# Interface mutations in an antibody Fv against an AraC effector-binding domain

The starting design is an antibody Fv modelled against a largely helical site on an AraC effector-binding domain-containing protein from Micrococcales.

Target: MEIVRGERVAQEIVGLHESVRMEELRDFFPRAMTAAGEALEARGVDPAGPPVALYEGMSEGTFEVTAGFPVPTGAAPSDDVVVAMLPGGATVEVIHEGSYDGLSDTYEELTAWFEENGMTPPTVMWEEYLVGPESGADPSHWQTRIVYPVG

Starting design: VH: EVQLVESGGGLVQPGRSLRLSCTASGFKFKHFWMSWVRQAPGKGLEWVAEILSEQLGNHTEYAESVKGRFTISRDDSKSIVYLQMNSLRTEDTALYYCTRDIHWSLSGFFPGISGSDVWGKGTTVTVSS VL: DIQMTQSPSSVSASVGDRVTITCRASQSIGKNLNWYQQKPGKAPKLLIYAASYLQSGVPSRFSGSGSGTDFTLTISSLQPEDFASYFCQQDLKYPLTFGGGTKVEME

The predicted pose of the binder on its target:
């Protein structure tokens, strides 16, 4: 696992946005991905990349989360979904390999990396699910990219 | 080897208390959501309680039939899940299983991946006069 | 609470038979449906998660399908070790709930 600096162009995503409580975690993500997928299908739009979860704040047992799919520029919201933006600019990124149960260790390494480099992690960040259960791959081969926009 | 071992079951009278323990080994316990599931003699499975990982504040959820009487807790330093059972009733008589769920704290995974992928052998609780 | 209704409650079958078990949820649960196998005196074992994904180590003769409210577990060619009870479970909303079970037994 290697933490790297990167550069990104701003990217639109279509999905659901909610202030998600702990007891809602099992429900929110399947519901969001289904809603986003159905909205894209109804419009004949293919996702521009893998599923994404954008976190825009975490406090007192809630998360401001937008979950869905990246889309070509110019997406319009509907009654069912919103459009959000993954910020462009400089990034700090890592790919977590394996099942999702090890993600907290990866986040601990990121925290140490930010401290070692004299940086404060931004409160906005996102996850990209590059290889997940839909691939049919064994969970040891799943890949989740964590992206912090630092620029 | 991934393993869950329950203990603490026994015969108790209604109204009494009992504490079950589940000792985990062979995996990074602190990352996992853990549950208790029970099975009354000759009956089906009933979910009892769940405790989330420490990074989610050890959040707990309970079946309505046990809410207010049972408390699930965890000690990550010992890799143990507890079920404190107070005010026991005859309908609490069951084999109690400890289970592991592969569910993430900050990221759900799509499509909804979870399930109880590791089960202990269970510990029997009999509540009888 | 989301109620899970399994049918049939039991099936008499022979080795080599195709066995189909159904599970219905009282409201939509998307694909948040697991299948478990339980042999007498043993703990349940996860077979299928997310309606259709095979757990590691589960033989390919097992398959799951469905979404929303109607789900099916299929054993394409029953083997002697498959005589057991089978349970569905929704894991979308608390309380997590199981179906009543289906016993697959030798004819």

Residues prefixed H: or L: belong to the heavy or light chain, unprefixed residues belong to the target, and numbering is sequential along each chain. All structures and outcomes here are computed, so they are plausible but untested by experiment.

Both chains surround Arg26, which forms salt bridges with H:Glu50, H:Asp101 and L:Asp91 and lies against H:Trp33, L:Tyr94 and L:Leu96. CDR-H3 stretches across the site, touching Met33, Phe63, Tyr100 and Pro133.

## Round 1: H:P111F

With H:P111F, predicted binding is stronger. The CDR-H3 proline touches only Glu134, whereas phenylalanine also reaches Tyr100, Tyr129 and Pro133, a cluster of rings that probably suits an aromatic partner. The pose shifts, bringing H:Phe109 against Leu25, Arg26 and Phe29 and drawing H:Trp104 off Tyr100. This variant becomes the parent sequence.

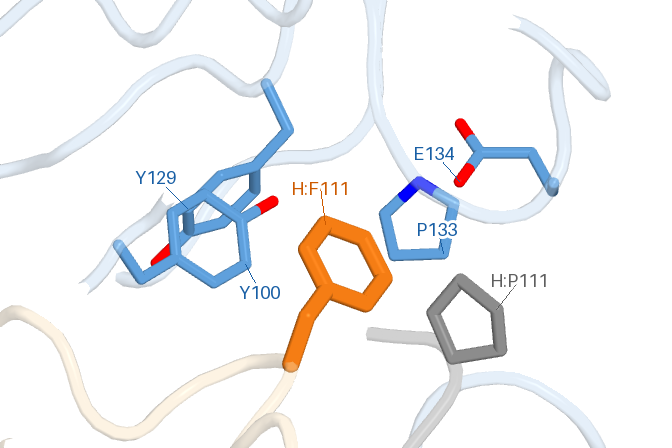
H:P111F near Tyr100, Tyr129, Pro133 and Glu134, with the old binder laid onto the new pose, the old side chain gray, the new one orange and target residues blue. The close-ups each come from a single predicted structure, whose polar contacts are dashed; the discussion ignores those that don't recur across predictions.

## Round 2: H:F111M and L:Y94N

The calculation strongly disfavors H:F111M with L:Y94N. The pair removes both the ring beside Tyr100 and Tyr129 and the CDR-L3 tyrosine that touches Glu23 and hydrogen-bonds to Arg26. The model cannot place this variant reliably, so lost aromatic packing is only a possible explanation. The parent sequence stands.

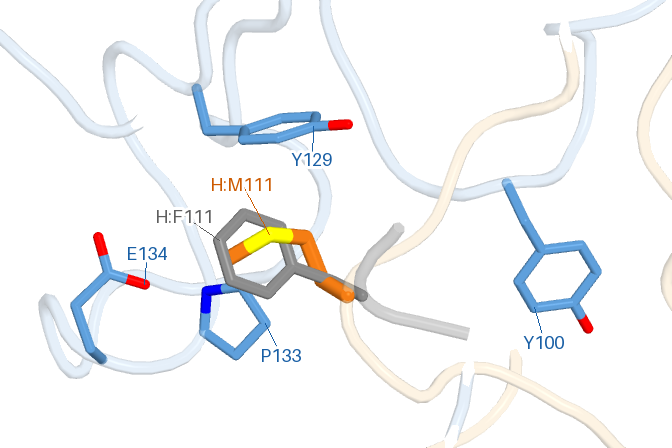
H:F111M near Tyr100, Tyr129, Pro133 and Glu134.

## Round 3: H:F109L

H:F109L is computed to be favorable and is carried forward. Leucine keeps this CDR-H3 position against the helical residues Leu25, Arg26 and Phe29, perhaps fitting more easily than the larger ring. H:Trp104 now meets Tyr100 and Asp101, and L:Lys93 meets Asp27, although L:Asp91 loses its salt bridge to Arg26.

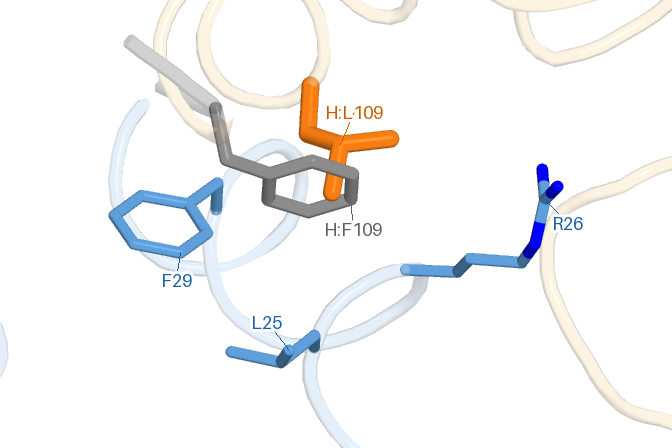
H:F109L near Leu25, Arg26 and Phe29, with the old binder laid onto the new pose.

## Round 4: H:F110M and H:S114W

Predicted binding is weaker with H:F110M and H:S114W, and neither CDR-H3 mutation is kept. Methionine still touches Phe29, Met33 and Tyr129 but gives up Pro51 and Ala67. Tryptophan rests on Arg26, which serine only grazes, and the salt bridge from H:Asp101 disappears as that from L:Asp91 returns. Crowding around Arg26 may contribute.

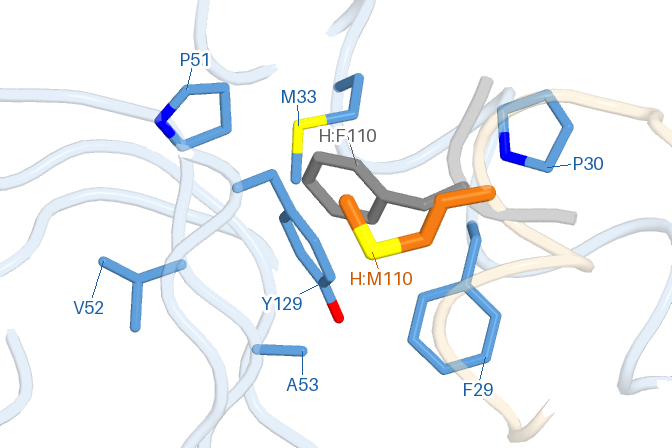
H:F110M near Phe29, Met33, Pro51 and Tyr129.

## Round 5: H:D101E and H:F110Y

Together, H:D101E and H:F110Y are computed to be unfavorable, leaving the parent sequence unchanged. The longer glutamate preserves the salt bridge to Arg26, while tyrosine retains Pro51 and Tyr129 but loses Phe29, Met33 and Ala67. The pose moves, and H:Leu106 parts from Leu25. Either mutation could be unsettling CDR-H3.

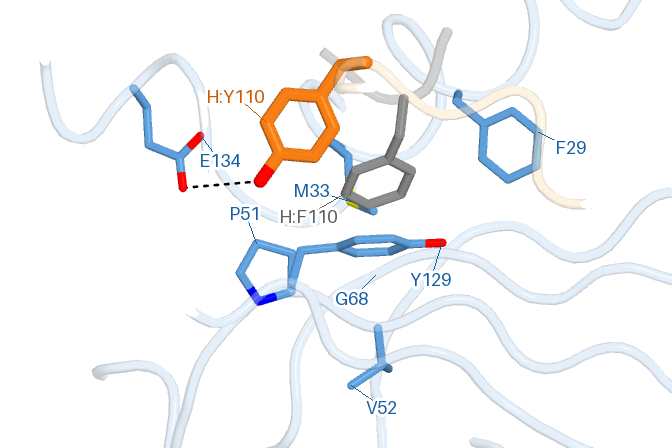
H:F110Y near Phe29, Met33, Pro51 and Tyr129.

## Round 6: H:L52F and H:L109I

Pairing H:L52F with H:L109I weakens predicted binding, so both are dropped. In CDR-H2, phenylalanine settles on Met22, which leucine only brushes. Isoleucine keeps Leu25 and Arg26 but misses Phe29, possibly because it branches closer to the backbone. H:Trp33 also loses contact with Arg26, and the cost cannot be assigned to one mutation.

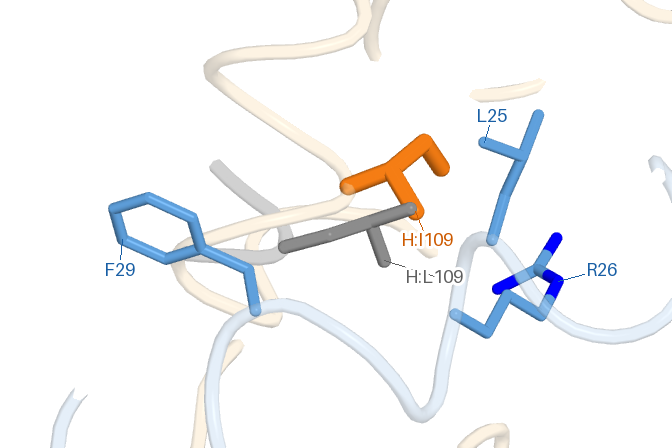
H:L109I near Leu25, Arg26 and Phe29.

## Round 7: L:G30Y and L:Y53L

The combination of L:G30Y and L:Y53L is favored by the calculation and enters the parent sequence. Where the CDR-L1 glycine makes no lasting contact, tyrosine covers Pro30, Arg31 and Thr34. In CDR-L2, a glancing approach to Pro133 and Glu134 gives way to leucine packing against Pro133 and Trp142. Both extend the light chain's contact surface, so either may help.

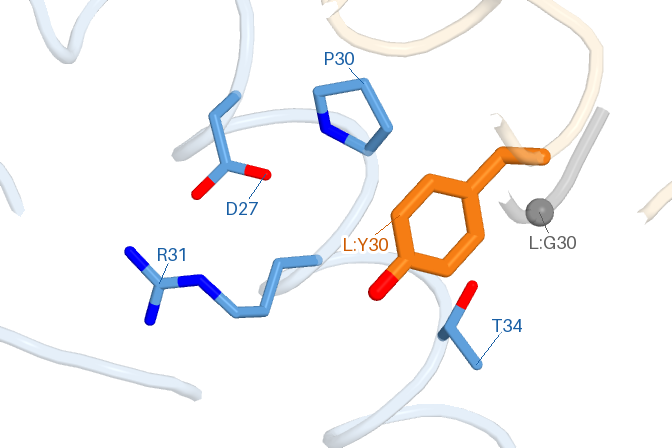
L:G30Y near Asp27, Pro30, Arg31 and Thr34.

## Round 8: H:S114E and L:L92Y

With H:S114E and L:L92Y, predicted binding is much weaker, and the pair is discarded. Glutamate forfeits serine's hydrogen bond to Arg26 and sits loosely by Tyr100 and Asp101, where like charges may repel. The CDR-L3 tyrosine keeps Asp27 but loses Pro30. The salt bridge from H:Asp101 to Arg26 also breaks, and H:Leu106 leaves Leu25 and Phe63.

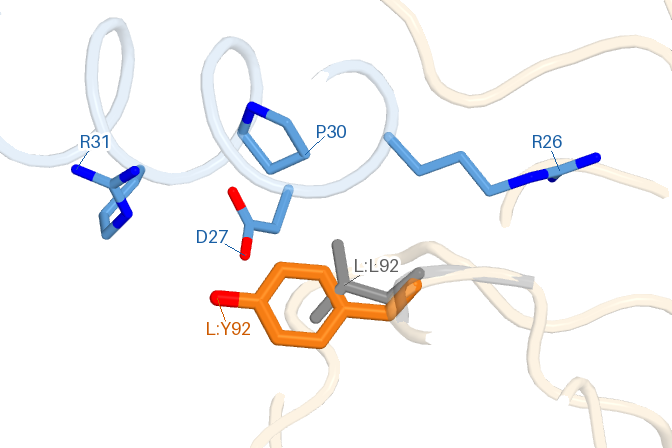
L:L92Y near Arg26, Asp27, Pro30 and Arg31.

## Round 9: H:W104G and H:L106I

The calculation favors H:W104G with H:L106I, and both CDR-H3 mutations are retained. Tryptophan lies against Leu103, Ser104 and Tyr107, whereas glycine merely skims Asp101 and Ser104. Isoleucine keeps leucine's partners, Leu25, Phe29, Tyr55 and Phe63. The contacts do not explain the gain, though a more relaxed loop or a closer isoleucine fit could.

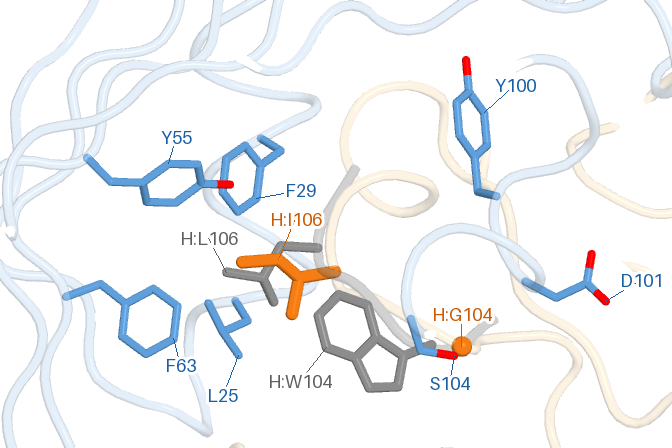
H:L106I and H:W104G near Leu25, Phe29, Tyr55, Phe63, Asp101 and Ser104.

## Round 10: H:W33F and H:F111A

H:W33F combined with H:F111A is computed to be unfavorable and is set aside. The smaller CDR-H1 ring hardly reaches Arg26, and alanine holds Tyr100 but not Tyr129 or Pro133. L:Leu53 also slips off Pro133. Both mutations shrink a contacting side chain, probably leaving the interface less well filled.

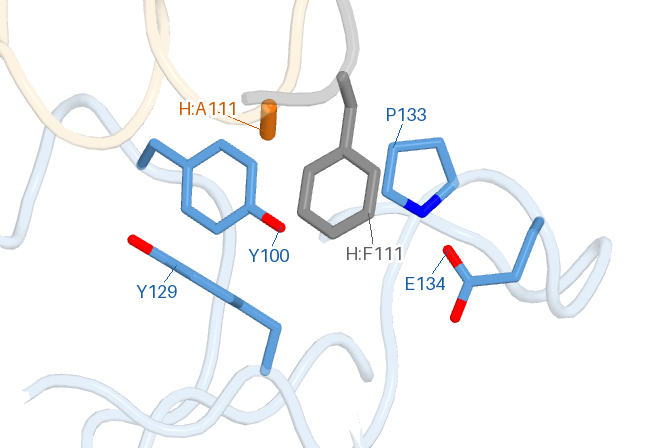
H:F111A near Tyr100, Tyr129, Pro133 and Glu134.

## Round 11: H:F110Y

Alone, H:F110Y leaves predicted binding about the same, and the parent sequence keeps phenylalanine. Tyrosine maintains Met33, Pro51 and Tyr129 while losing Phe29 and Ala67. This tolerance points to H:D101E, or the combination, as the liability in round 5, although the parent sequence has since changed.

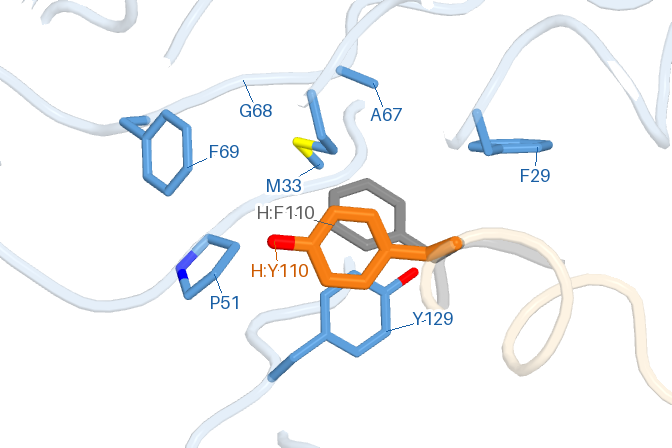
H:F110Y near Phe29, Met33, Pro51, Ala67 and Tyr129.

## Round 12: H:F110I

H:F110I is essentially neutral in the calculation and is not adopted. Isoleucine touches Phe29, Met33 and Tyr129 but not Pro51 or Ala67, and L:Tyr94 loses its hydrogen bond to Arg26. This largely nonpolar pocket apparently does not require a ring.

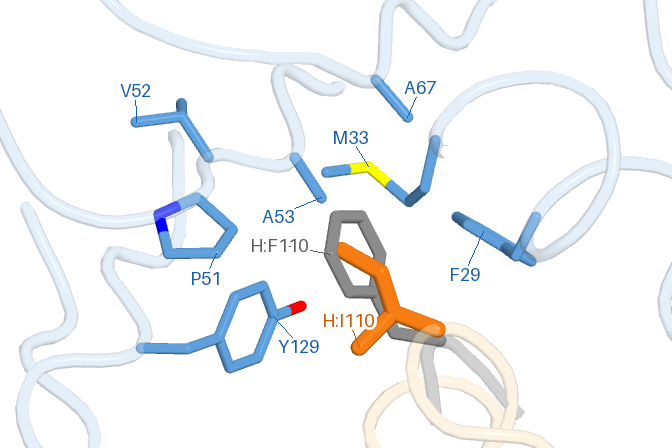
H:F110I near Phe29, Met33, Pro51, Ala67 and Tyr129.

## Round 13: H:L109F and H:F111A

H:L109F with H:F111A is disfavored by the calculation, so the parent sequence stays. Phenylalanine leaves Leu25, Arg26 and Phe29 for Met33, Tyr129 and Pro133, adding a backbone hydrogen bond with Tyr129. Alanine trades Tyr100, Tyr129 and Pro133 for Phe29. CDR-H3 seems to rearrange to fill the vacated space, and H:Ile106 loses Leu25 and Tyr55.

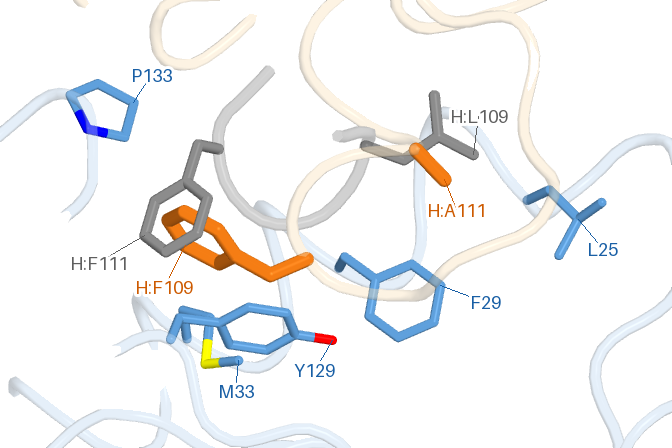
H:L109F and H:F111A near Leu25, Phe29, Met33, Tyr129 and Pro133, with the old binder laid onto the new pose.

## Round 14: H:W33Q

H:W33Q makes predicted binding far weaker and is not kept. Tryptophan lies against Arg26, but glutamine finds no stable partner on the target. H:Phe110 also loses Pro51 and Ala67, and L:Tyr30 loses Thr34, while H:Gly104 gains a backbone hydrogen bond to Ser104. This single mutation isolates the value of H:Trp33, whose broad ring probably supports the arginine through packing and cation–π attraction.

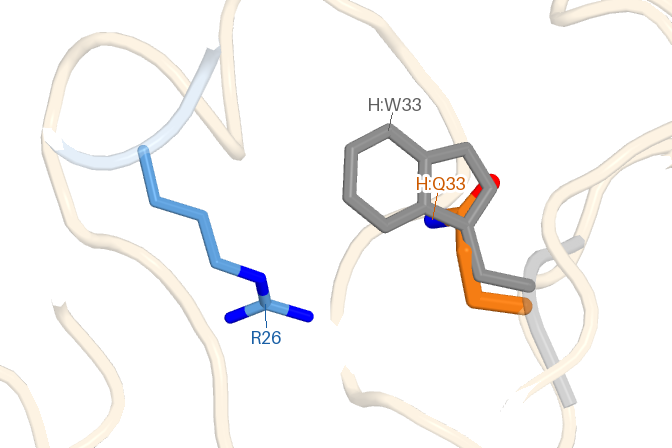
H:W33Q near Arg26.

## The best-ranked design

The variant from round 9 ranks highest, with far stronger predicted binding than the starting design. It carries H:W104G, H:L106I, H:F109L, H:P111F, L:G30Y and L:Y53L, and its interface is modelled with confidence.

Final design: VH: EVQLVESGGGLVQPGRSLRLSCTASGFKFKHFWMSWVRQAPGKGLEWVAEILSEQLGNHTEYAESVKGRFTISRDDSKSIVYLQMNSLRTEDTALYYCTRDIHGSISGLFFGISGSDVWGKGTTVTVSS VL: DIQMTQSPSSVSASVGDRVTITCRASQSIYKNLNWYQQKPGKAPKLLIYAASLLQSGVPSRFSGSGSGTDFTLTISSLQPEDFASYFCQQDLKYPLTFGGGTKVEME

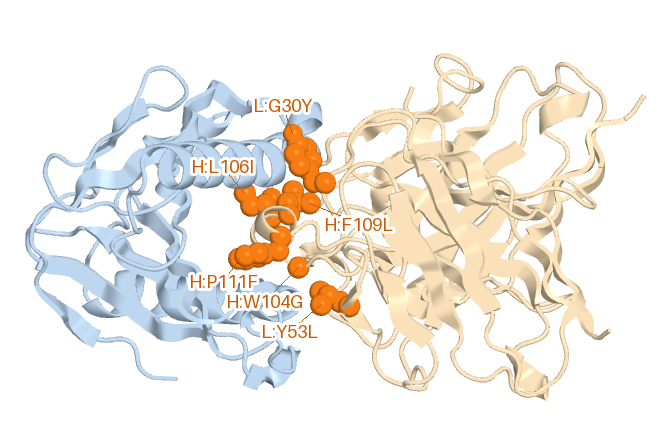
The whole final complex, with the target pale blue, the binder pale orange and side chains that differ from the start as orange spheres.

## What this target wants from a binder

The predictions favor enclosing Arg26 with aromatic side chains at H:Trp33 and L:Tyr94, acids at H:Glu50 and H:Asp101, and a small hydrogen-bonding residue at H:Ser114.

They also favor a hydrophobic stretch in CDR-H3, with aliphatic H:Ile106 and H:Leu109 against Leu25 and Phe29, and aromatic H:Phe111 against Tyr100, Tyr129 and Pro133. H:Phe110 tolerates tyrosine or isoleucine, and H:Trp104 is dispensable, at least alongside H:L106I. On the light chain, L:Tyr30 over the Pro30 helix and L:Leu53 beside Pro133 and Trp142 are favored as a pair.

The clearest change to avoid is replacing H:Trp33 with glutamine. The predictions also disfavor variants that remove the ring of H:Phe111 or put a bulky or acidic residue in place of H:Ser114, though those losses come from paired mutations.